# Shaping an antibody interface for a PilZ domain

An arginine sits on a loop of the target, a PilZ domain-containing protein from Rhodanobacteraceae, where it meets acidic and aromatic side chains of an antibody Fv. All structures and outcomes here are computational predictions about that interface, not measurements.

Target: MTAKVIPLEQRRAPRKRAAASPLVTDTISARPLGHLCNLSASGVLLIAPGRPRSEAVFQVRLPLGESPAAAIELGLQEQWHQAANAGQVWVGYRIIAIAPQDAVTLVQWLQRA

Starting design: VH: QVQLQESGPGLVKPSETLSLTCTVSGFSLTKYDIHWVRQAPGKGLEWLGVIYGDGDTDYNTPFTSRLTISVDTSKNQFSLKLSSVTAADTAVYYCARAVYGALEHWGQGTLVTVSS VL: EIVLTQSPDFQSVTPKEKVTITCRASQSVISALHWYQQKPDQSPKLLIKHASTLHSGIPSRFSGSGSGTDFTLTINSLEAEDAATYYCQQTFSYTSTFGQGTKLEIK

The two are predicted to dock like this:
Amino acid sequence: MTAKVIPLEQRRAPRKRAAASPLVTDTISARPLGHLCNLSASGVLLIAPGRPRSEAVFQVRLPLGESPAAAIELGLQEQWHQAANAGQVWVGYRIIAIAPQDAVTLVQWLQRA
Amino acid sequence: QVQLQESGPGLVKPSETLSLTCTVSGFSLTKYDIHWVRQAPGKGLEWLGVIYGDGDTDYNTPFTSRLTISVDTSKNQFSLKLSSVTAADTAVYYCARAVYGALEHWGQGTLVTVSS
Amino acid sequence: EIVLTQSPDFQSVTPKEKVTITCRASQSVISALHWYQQKPDQSPKLLIKHASTLHSGIPSRFSGSGSGTDFTLTINSLEAEDAATYYCQQTFSYTSTFGQGTKLEIK
């Protein structure tokens, strides 16, 4: 008898994997936060080369394609972080702010295959 | 259009400080990071450091004690100072602007020779 | 420090042939890996960004592939103007690094 693994859904919104792993940057300091792993209507997962900055809240820019118009700005709040391989860190964020124009761009990105 | 242009002294004596400027136009100085890269004659590219839009910096580890990168927003200029130079610091020095990490825009480079 | 090792260091190639250059990272850089071309007495020029994205204005004979630690730059149907030195760069870490370079010459 073979046990099957059943994937768990996210509790709030389905996530979409960002295969390109684009760089997410702090709009105030221009410093890199980390690279995008996945994204939903309410959350962002990044991978970073080291421990996250001590601030709990960030204003960030996130490119969703090659066009400058495809970049969106988000307010993010850290929810958790976890050590990964080679000193890397997974960081989970909640989206706490998004302008209406960028929200449309995000929804369109999430709906693409 | 984005433009970057390096300028510097050409010749610097050993033990002195190398000072370079990168004059920029076509973008907001506070929204992009500027990188410095050098290349010794016949050698590969060596990343030196970066200055971010808030004036904070990261330096390549061998240079942390000798390298200073700064910005003068009133002159649209970035500066590099490298102290206590030796012949090993003879190189072409580039400034470049990154877009999401990739160095999309480069200056023409300026040669600095360290010689007595 | 993340070390990037390119292969080969040097290659003499025939026009119209396919050329493959590799870049190996000492640890994962995910897709934060970029390729540059540099001709003698010129500034480096970005070819491929983020492992596989062709930069604007670069001919389609150039392509990039890979993720993690193993990356490849490919030149399909080499042209004479492609004689240059090629560099990979990682920008995953806060301190960036370049590979040692690969010089291509035309036979």

Numbering is sequential along each chain, rather than following an antibody convention. Initially, target Arg31 forms salt bridges with heavy-chain Asp56 and Asp58, while light-chain Phe92 rests among target His35, Ile47, Ala48, Pro49 and Gln88. Each mutant is made from the running best, beginning with this design.

## The CDR3 loops and their neighbours

Problem: Is predicted binding preserved with heavy-chain Tyr100 to Val and light-chain Phe92 to Met?

Solution: No, it is greatly reduced. The edits remove the heavy-chain ring lying against target Leu23 and Pro63, and the light-chain ring beside target His35. No reliable pose emerges, so lost aromatic packing is only a plausible cause.

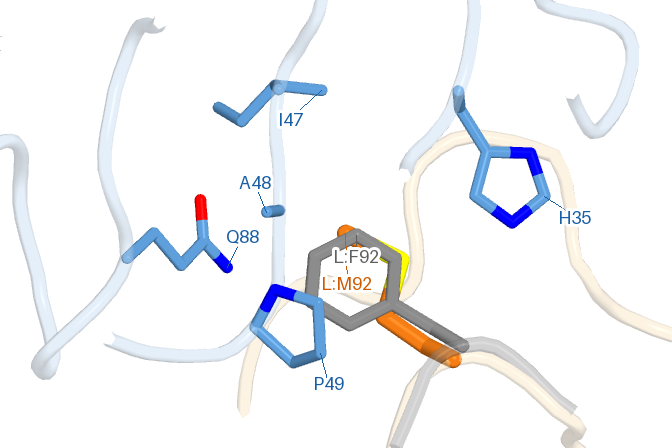
Light-chain Phe92 to Met is overlaid on the earlier pose, with the old side chain gray, the new orange, and target His35, Ile47 and Pro49 blue. Only one of the repeated predictions is pictured each time, with dashes for its possible hydrogen bonds; a bond that most other predictions lack is treated as absent in the text.

Problem: Do heavy-chain Asp56 to Asn and Gly101 to Arg, with light-chain Ser28 to Thr and Ser93 to Gly, weaken or strengthen the modelled association?

Solution: They do neither. Heavy-chain Asn56 touches target Arg31 without the former salt bridge, while heavy-chain Arg101 adds packing against target Leu23. Light-chain Thr28 keeps the backbone hydrogen bond to target Gln88, but light-chain Tyr94 leaves target Pro32. Gains and losses may cancel.

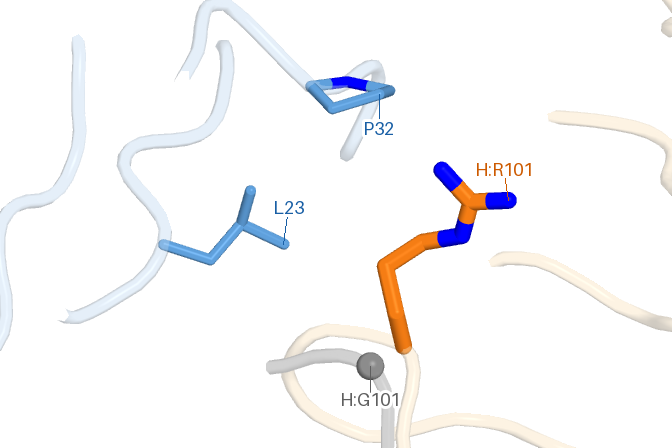
Heavy-chain Gly101 to Arg appears beside target Leu23 and Pro32.

Problem: Are heavy-chain Thr30 to Ala and light-chain Ile30 to Leu a help, a hindrance or neither for predicted binding?

Solution: Neither, really. Light-chain Leu30 keeps target His35 and also reaches Ser21, while heavy-chain Ala30 merely grazes the target. Contacts lost elsewhere, with target Leu23, Ala48 and Gln88, may offset this.

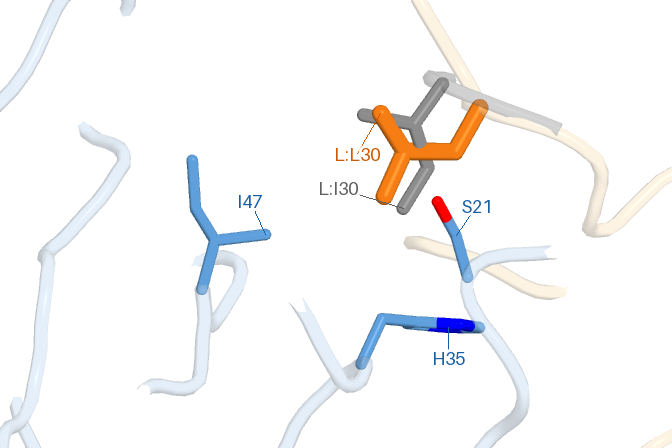
Light-chain Ile30 to Leu appears with target Ser21, His35 and Ile47.

Problem: How does a mutant with heavy-chain Thr30 to Glu, Tyr52 to Ile and Tyr100 to Ser, plus light-chain Ser28 to Asp, rank in predicted binding?

Solution: Far below the running best. Heavy-chain Tyr52 ordinarily covers target Arg31 and Pro32, and removing both tyrosines may sacrifice too much surface. Without a dependable pose, the blame stays unassigned.

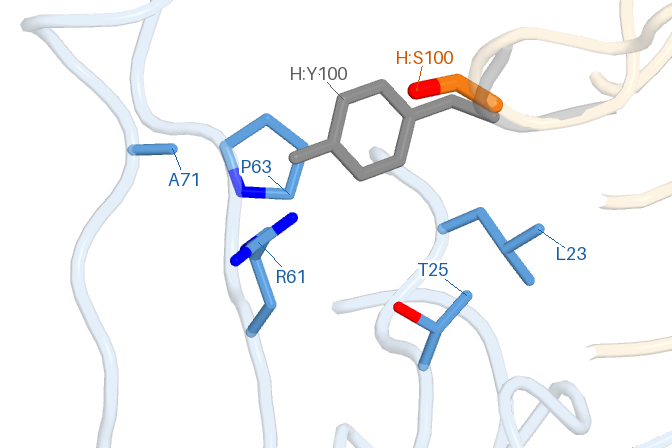
Heavy-chain Tyr100 to Ser is overlaid on the earlier pose near target Leu23, Arg61 and Pro63.

Problem: Are heavy-chain Tyr100 to Glu and light-chain Phe92 to Tyr predicted to strengthen or weaken binding?

Solution: They are predicted to weaken it sharply. The antibody cannot be placed with confidence. A charge near greasy target Leu23 could be costly, as could an extra hydroxyl near target Ile47, but this mutant cannot separate them.

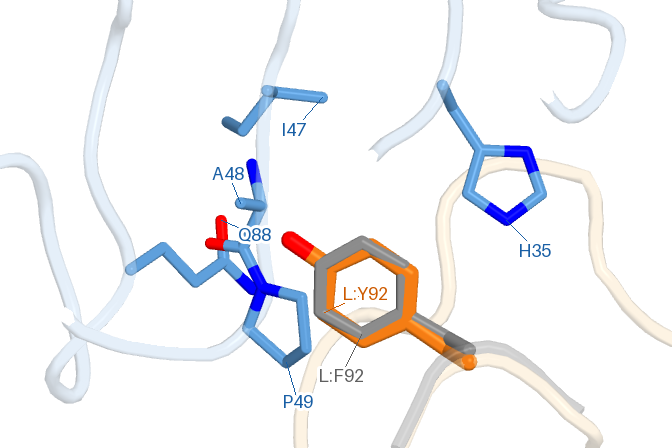
Light-chain Phe92 to Tyr is overlaid on the earlier pose among target His35, Ile47 and Pro49.

## The backbone contacts of CDR-L1 and CDR-H2

Problem: Is light-chain Ser28 to Gln worth pursuing for binding?

Solution: No, it is predicted to bind far worse. The serine bonds to target Gln88 through its backbone, which glutamine could also offer, so the contacts do not explain why the pose becomes uncertain. Since threonine is tolerated in an earlier mutant, length may matter.

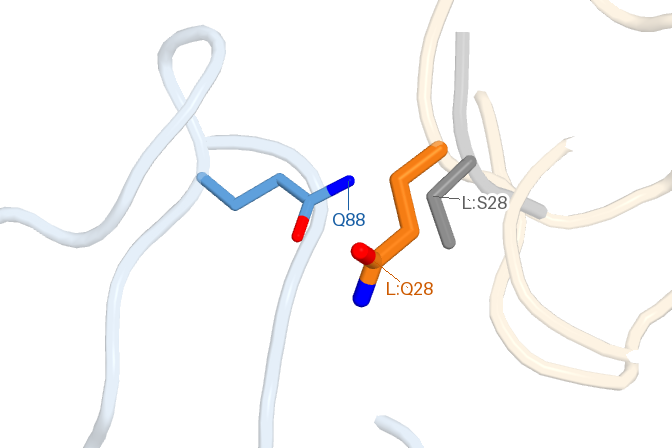
Light-chain Ser28 to Gln appears beside target Gln88.

Problem: Is modelled binding preserved with heavy-chain Gly53 to Leu?

Solution: Preserved and improved. Leucine keeps the backbone-to-backbone hydrogen bond with target Ser29 and adds packing against it, perhaps sheltering the bond and steadying the loop. At target Arg31, heavy-chain Asp56 gains packing while heavy-chain Asp58 loses its salt bridge. This mutant replaces the starting design as the running best.

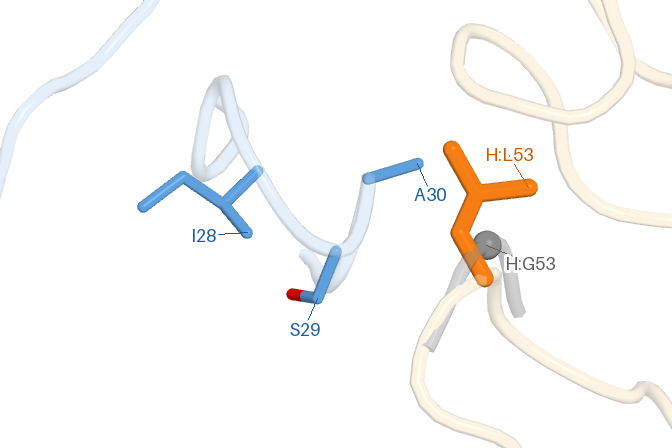
Heavy-chain Gly53 to Leu appears with target Ile28, Ser29 and Ala30.

## CDR-H2 and the surrounding surface

Problem: Do heavy-chain Asp54 to Ala and light-chain Phe92 to Trp weaken or strengthen the predicted association?

Solution: They weaken it greatly, leaving no trustworthy pose. Alanine trims a side chain that touches target Ser29, and tryptophan may be too bulky for the patch around target Ile47. Either could be responsible.

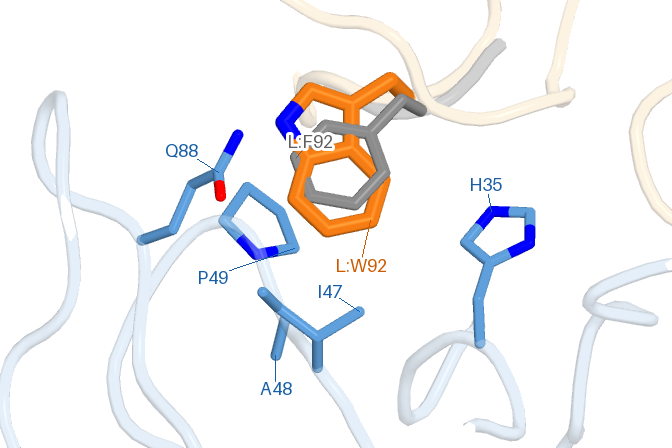
Light-chain Phe92 to Trp appears among target His35, Ile47, Pro49 and Gln88.

Problem: What is the computed verdict on heavy-chain Tyr52 to Trp: help, hindrance or neither?

Solution: A hindrance. The larger ring keeps target Arg31 and Pro32 and adds Ala30. Across the interface, light-chain Ser31 gains a hydrogen bond to the backbone of target Ala20, but light-chain Ile30 loses target His35. Extra local contact may come at the price of fit elsewhere.

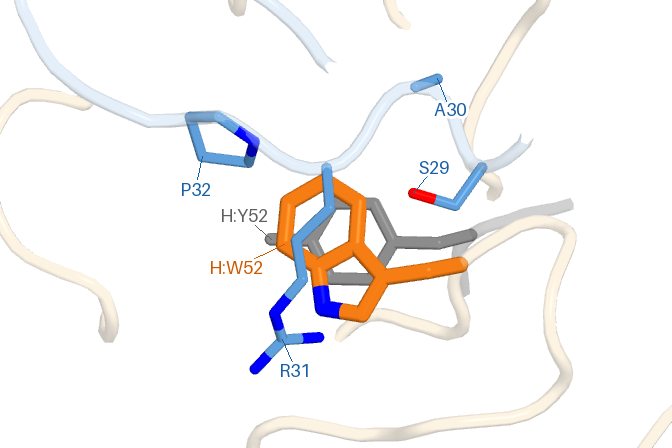
Heavy-chain Tyr52 to Trp appears with target Ala30, Arg31 and Pro32.

Problem: Where do heavy-chain Tyr52 to His and Leu53 to Tyr together rank in expected binding?

Solution: Far below the running best. A smaller, more polar ring may cover target Arg31 poorly, or the new tyrosine may crowd target Ser29. The pose is too uncertain to tell.

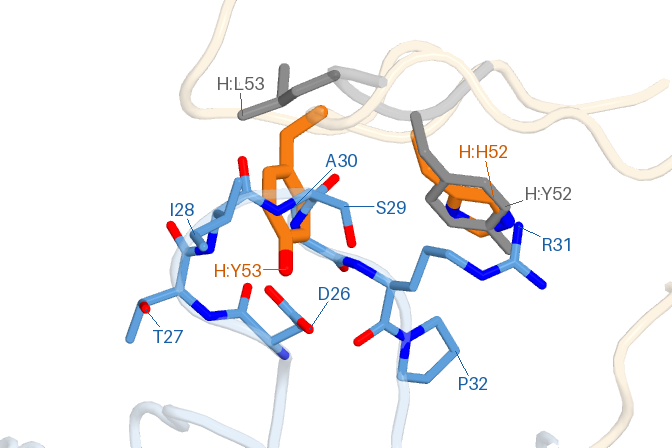
Heavy-chain Tyr52 to His and Leu53 to Tyr are overlaid on the earlier pose along target Asp26 through Pro32.

Problem: Are heavy-chain Tyr52 to Gln and Asp56 to Glu, with light-chain Ser93 to Ile and Tyr94 to Phe, predicted to strengthen or weaken binding?

Solution: They are predicted to weaken it severely. Target Arg31 loses its aromatic neighbour and is offered a longer acid, while the side chains facing target Pro49 also change. No convincing pose shows which matters.

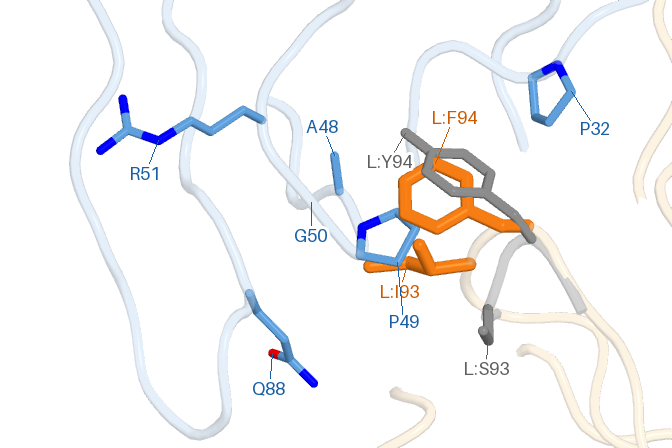
Light-chain Ser93 to Ile and Tyr94 to Phe are overlaid on the earlier pose near target Pro32 and Pro49.

Problem: Are heavy-chain Asp54 to Arg and Tyr100 to His, with light-chain Lys49 to Gly and Ser93 to Asp, worth pursuing?

Solution: No, modelled binding is far worse. Heavy-chain His100 retains target Pro63 but loses Leu23 and Arg61, which the tyrosine touches in the running best. Light-chain Gly49 gives up the salt bridge to target Glu66, and light-chain Phe92 loses target Ile47. Heavy-chain Arg54 shifts from target Ser29 to Ala30. Gains, including a restored bridge from heavy-chain Asp58 to target Arg31, apparently cannot compensate.

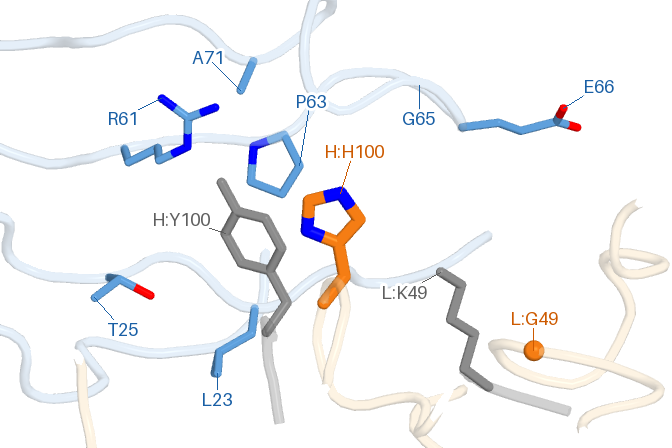
Heavy-chain Tyr100 to His and light-chain Lys49 to Gly appear with target Leu23, Arg61, Pro63 and Glu66.

Problem: Is predicted binding preserved with heavy-chain Asp33 to Glu, Leu53 to Pro and Asp58 to Glu, plus light-chain Ser93 to Trp?

Solution: No, it falls steeply, and the pose is unresolved. Proline lacks an amide hydrogen and restricts the backbone, so it may disrupt the bond to target Ser29. The other edits enlarge side chains with little or no target contact and may add crowding.

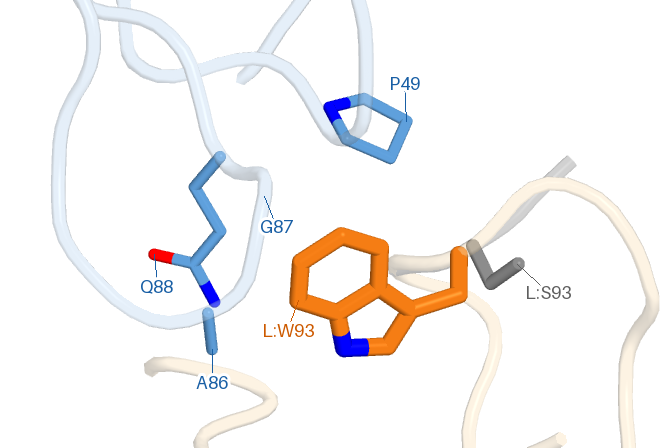
Light-chain Ser93 to Trp is overlaid on the earlier pose near target Pro49 and Gln88.

## Across the heavy-chain loops

Problem: Do heavy-chain Tyr52 to Trp and Gly101 to Gln weaken or strengthen the computed association?

Solution: They strengthen it, and both are carried forward. The tryptophan again adds target Ala30, while glutamine lies against target Leu23 and Pro32, where glycine only brushes Leu23. Heavy-chain Tyr100 trades target Leu23 and Pro63 for a hydrogen bond to target Arg61, and light-chain Ser31 bonds to target Ser21 and His35. Because the tryptophan alone is a hindrance, glutamine makes the difference here, perhaps by filling a gap.

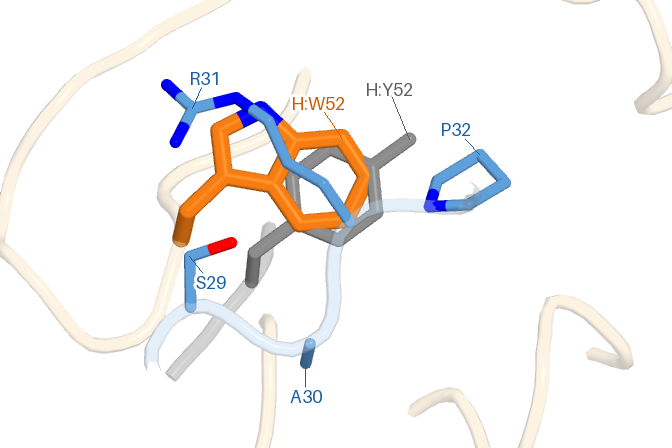
Heavy-chain Tyr52 to Trp appears beside target Ser29 through Pro32.

Problem: Are heavy-chain Asp33 to Ser, Val99 to Asp, Tyr100 to Glu and Glu104 to Asp a help, a hindrance or neither for predicted binding?

Solution: A help, and all join the running best. Heavy-chain Glu100 forms a salt bridge with target Arg61, replacing tyrosine's hydrogen bond and packing. The other edited residues scarcely meet the target, so the bridge is a likely, though unisolated, cause. The same glutamate fares badly in an earlier mutant, but here light-chain Phe92 is intact and heavy-chain Gln101 has already taken over packing against target Leu23, which may explain the difference.

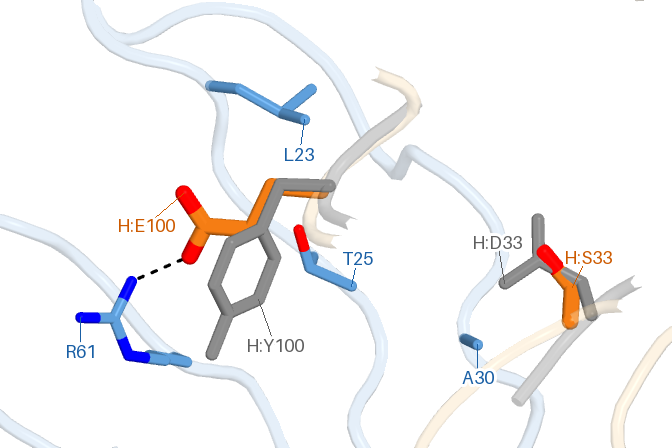
Heavy-chain Tyr100 to Glu and Asp33 to Ser appear with target Leu23, Ala30 and Arg61.

Problem: How do heavy-chain Ile34 to Val and Trp52 to Tyr together rank in predicted binding?

Solution: Level with the running best, which stays unchanged. Tyrosine now reaches target Ala30, Arg31 and Pro32 just as tryptophan does, suggesting that either ring serves. Heavy-chain position 34 makes no lasting target contact.

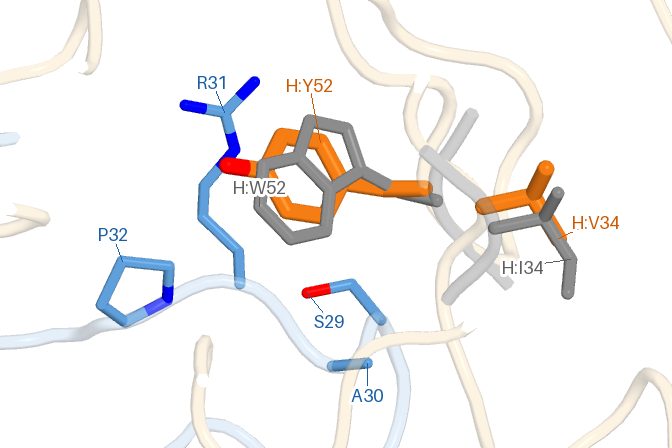
Heavy-chain Trp52 to Tyr and Ile34 to Val appear with target Ala30, Arg31 and Pro32.

## The whole interface

The overall best carries heavy-chain Asp33 to Ser, Tyr52 to Trp, Gly53 to Leu, Val99 to Asp, Tyr100 to Glu, Gly101 to Gln and Glu104 to Asp, with the light chain unchanged. Its interface is confidently modelled, and its predicted binding is far better than the starting design's.

Final design: VH: QVQLQESGPGLVKPSETLSLTCTVSGFSLTKYSIHWVRQAPGKGLEWLGVIWLDGDTDYNTPFTSRLTISVDTSKNQFSLKLSSVTAADTAVYYCARADEQALDHWGQGTLVTVSS VL: EIVLTQSPDFQSVTPKEKVTITCRASQSVISALHWYQQKPDQSPKLLIKHASTLHSGIPSRFSGSGSGTDFTLTINSLEAEDAATYYCQQTFSYTSTFGQGTKLEIK

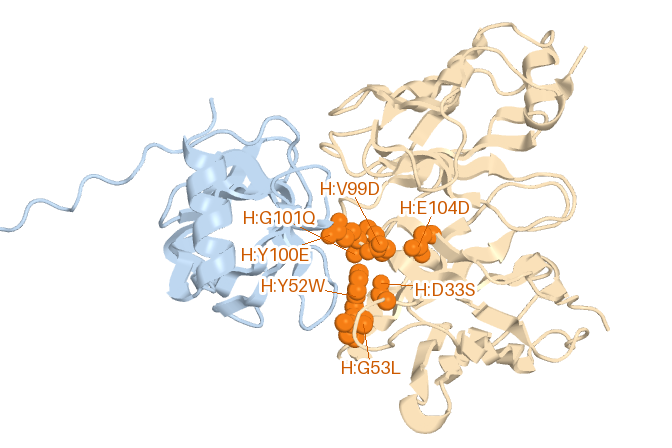
The final complex shows the target in pale blue, the binder in pale orange, and side chains that differ from the start as orange spheres.

Around target Arg31, the predictions favor tyrosine or tryptophan at heavy-chain position 52, with heavy-chain Asp54 and Asp56 supplying salt bridges. Heavy-chain Leu53 covers target Ile28 through Ala30 while bonding to the backbone of target Ser29. Heavy-chain Gln101 ends up against target Pro32, hydrogen-bonded to the backbone of target Ala30, and in that setting heavy-chain Glu100 suits target Arg61.

On the light chain, the predictions favor keeping hydrophobic Phe92, Ile30 and Tyr94 over the patch formed by target His35, Ile47 and Pro49. Small, polar light-chain Ser28 and Ser31 supply hydrogen bonds to target Gln88 and Ser21.

They disfavor glutamine at light-chain position 28, and heavy-chain Trp52 while heavy-chain Gly101 remains. Less certainly, since those edits come in combinations, they argue against replacing light-chain Phe92 or Lys49, shrinking the ring at heavy-chain position 52, or putting proline or tyrosine at heavy-chain position 53.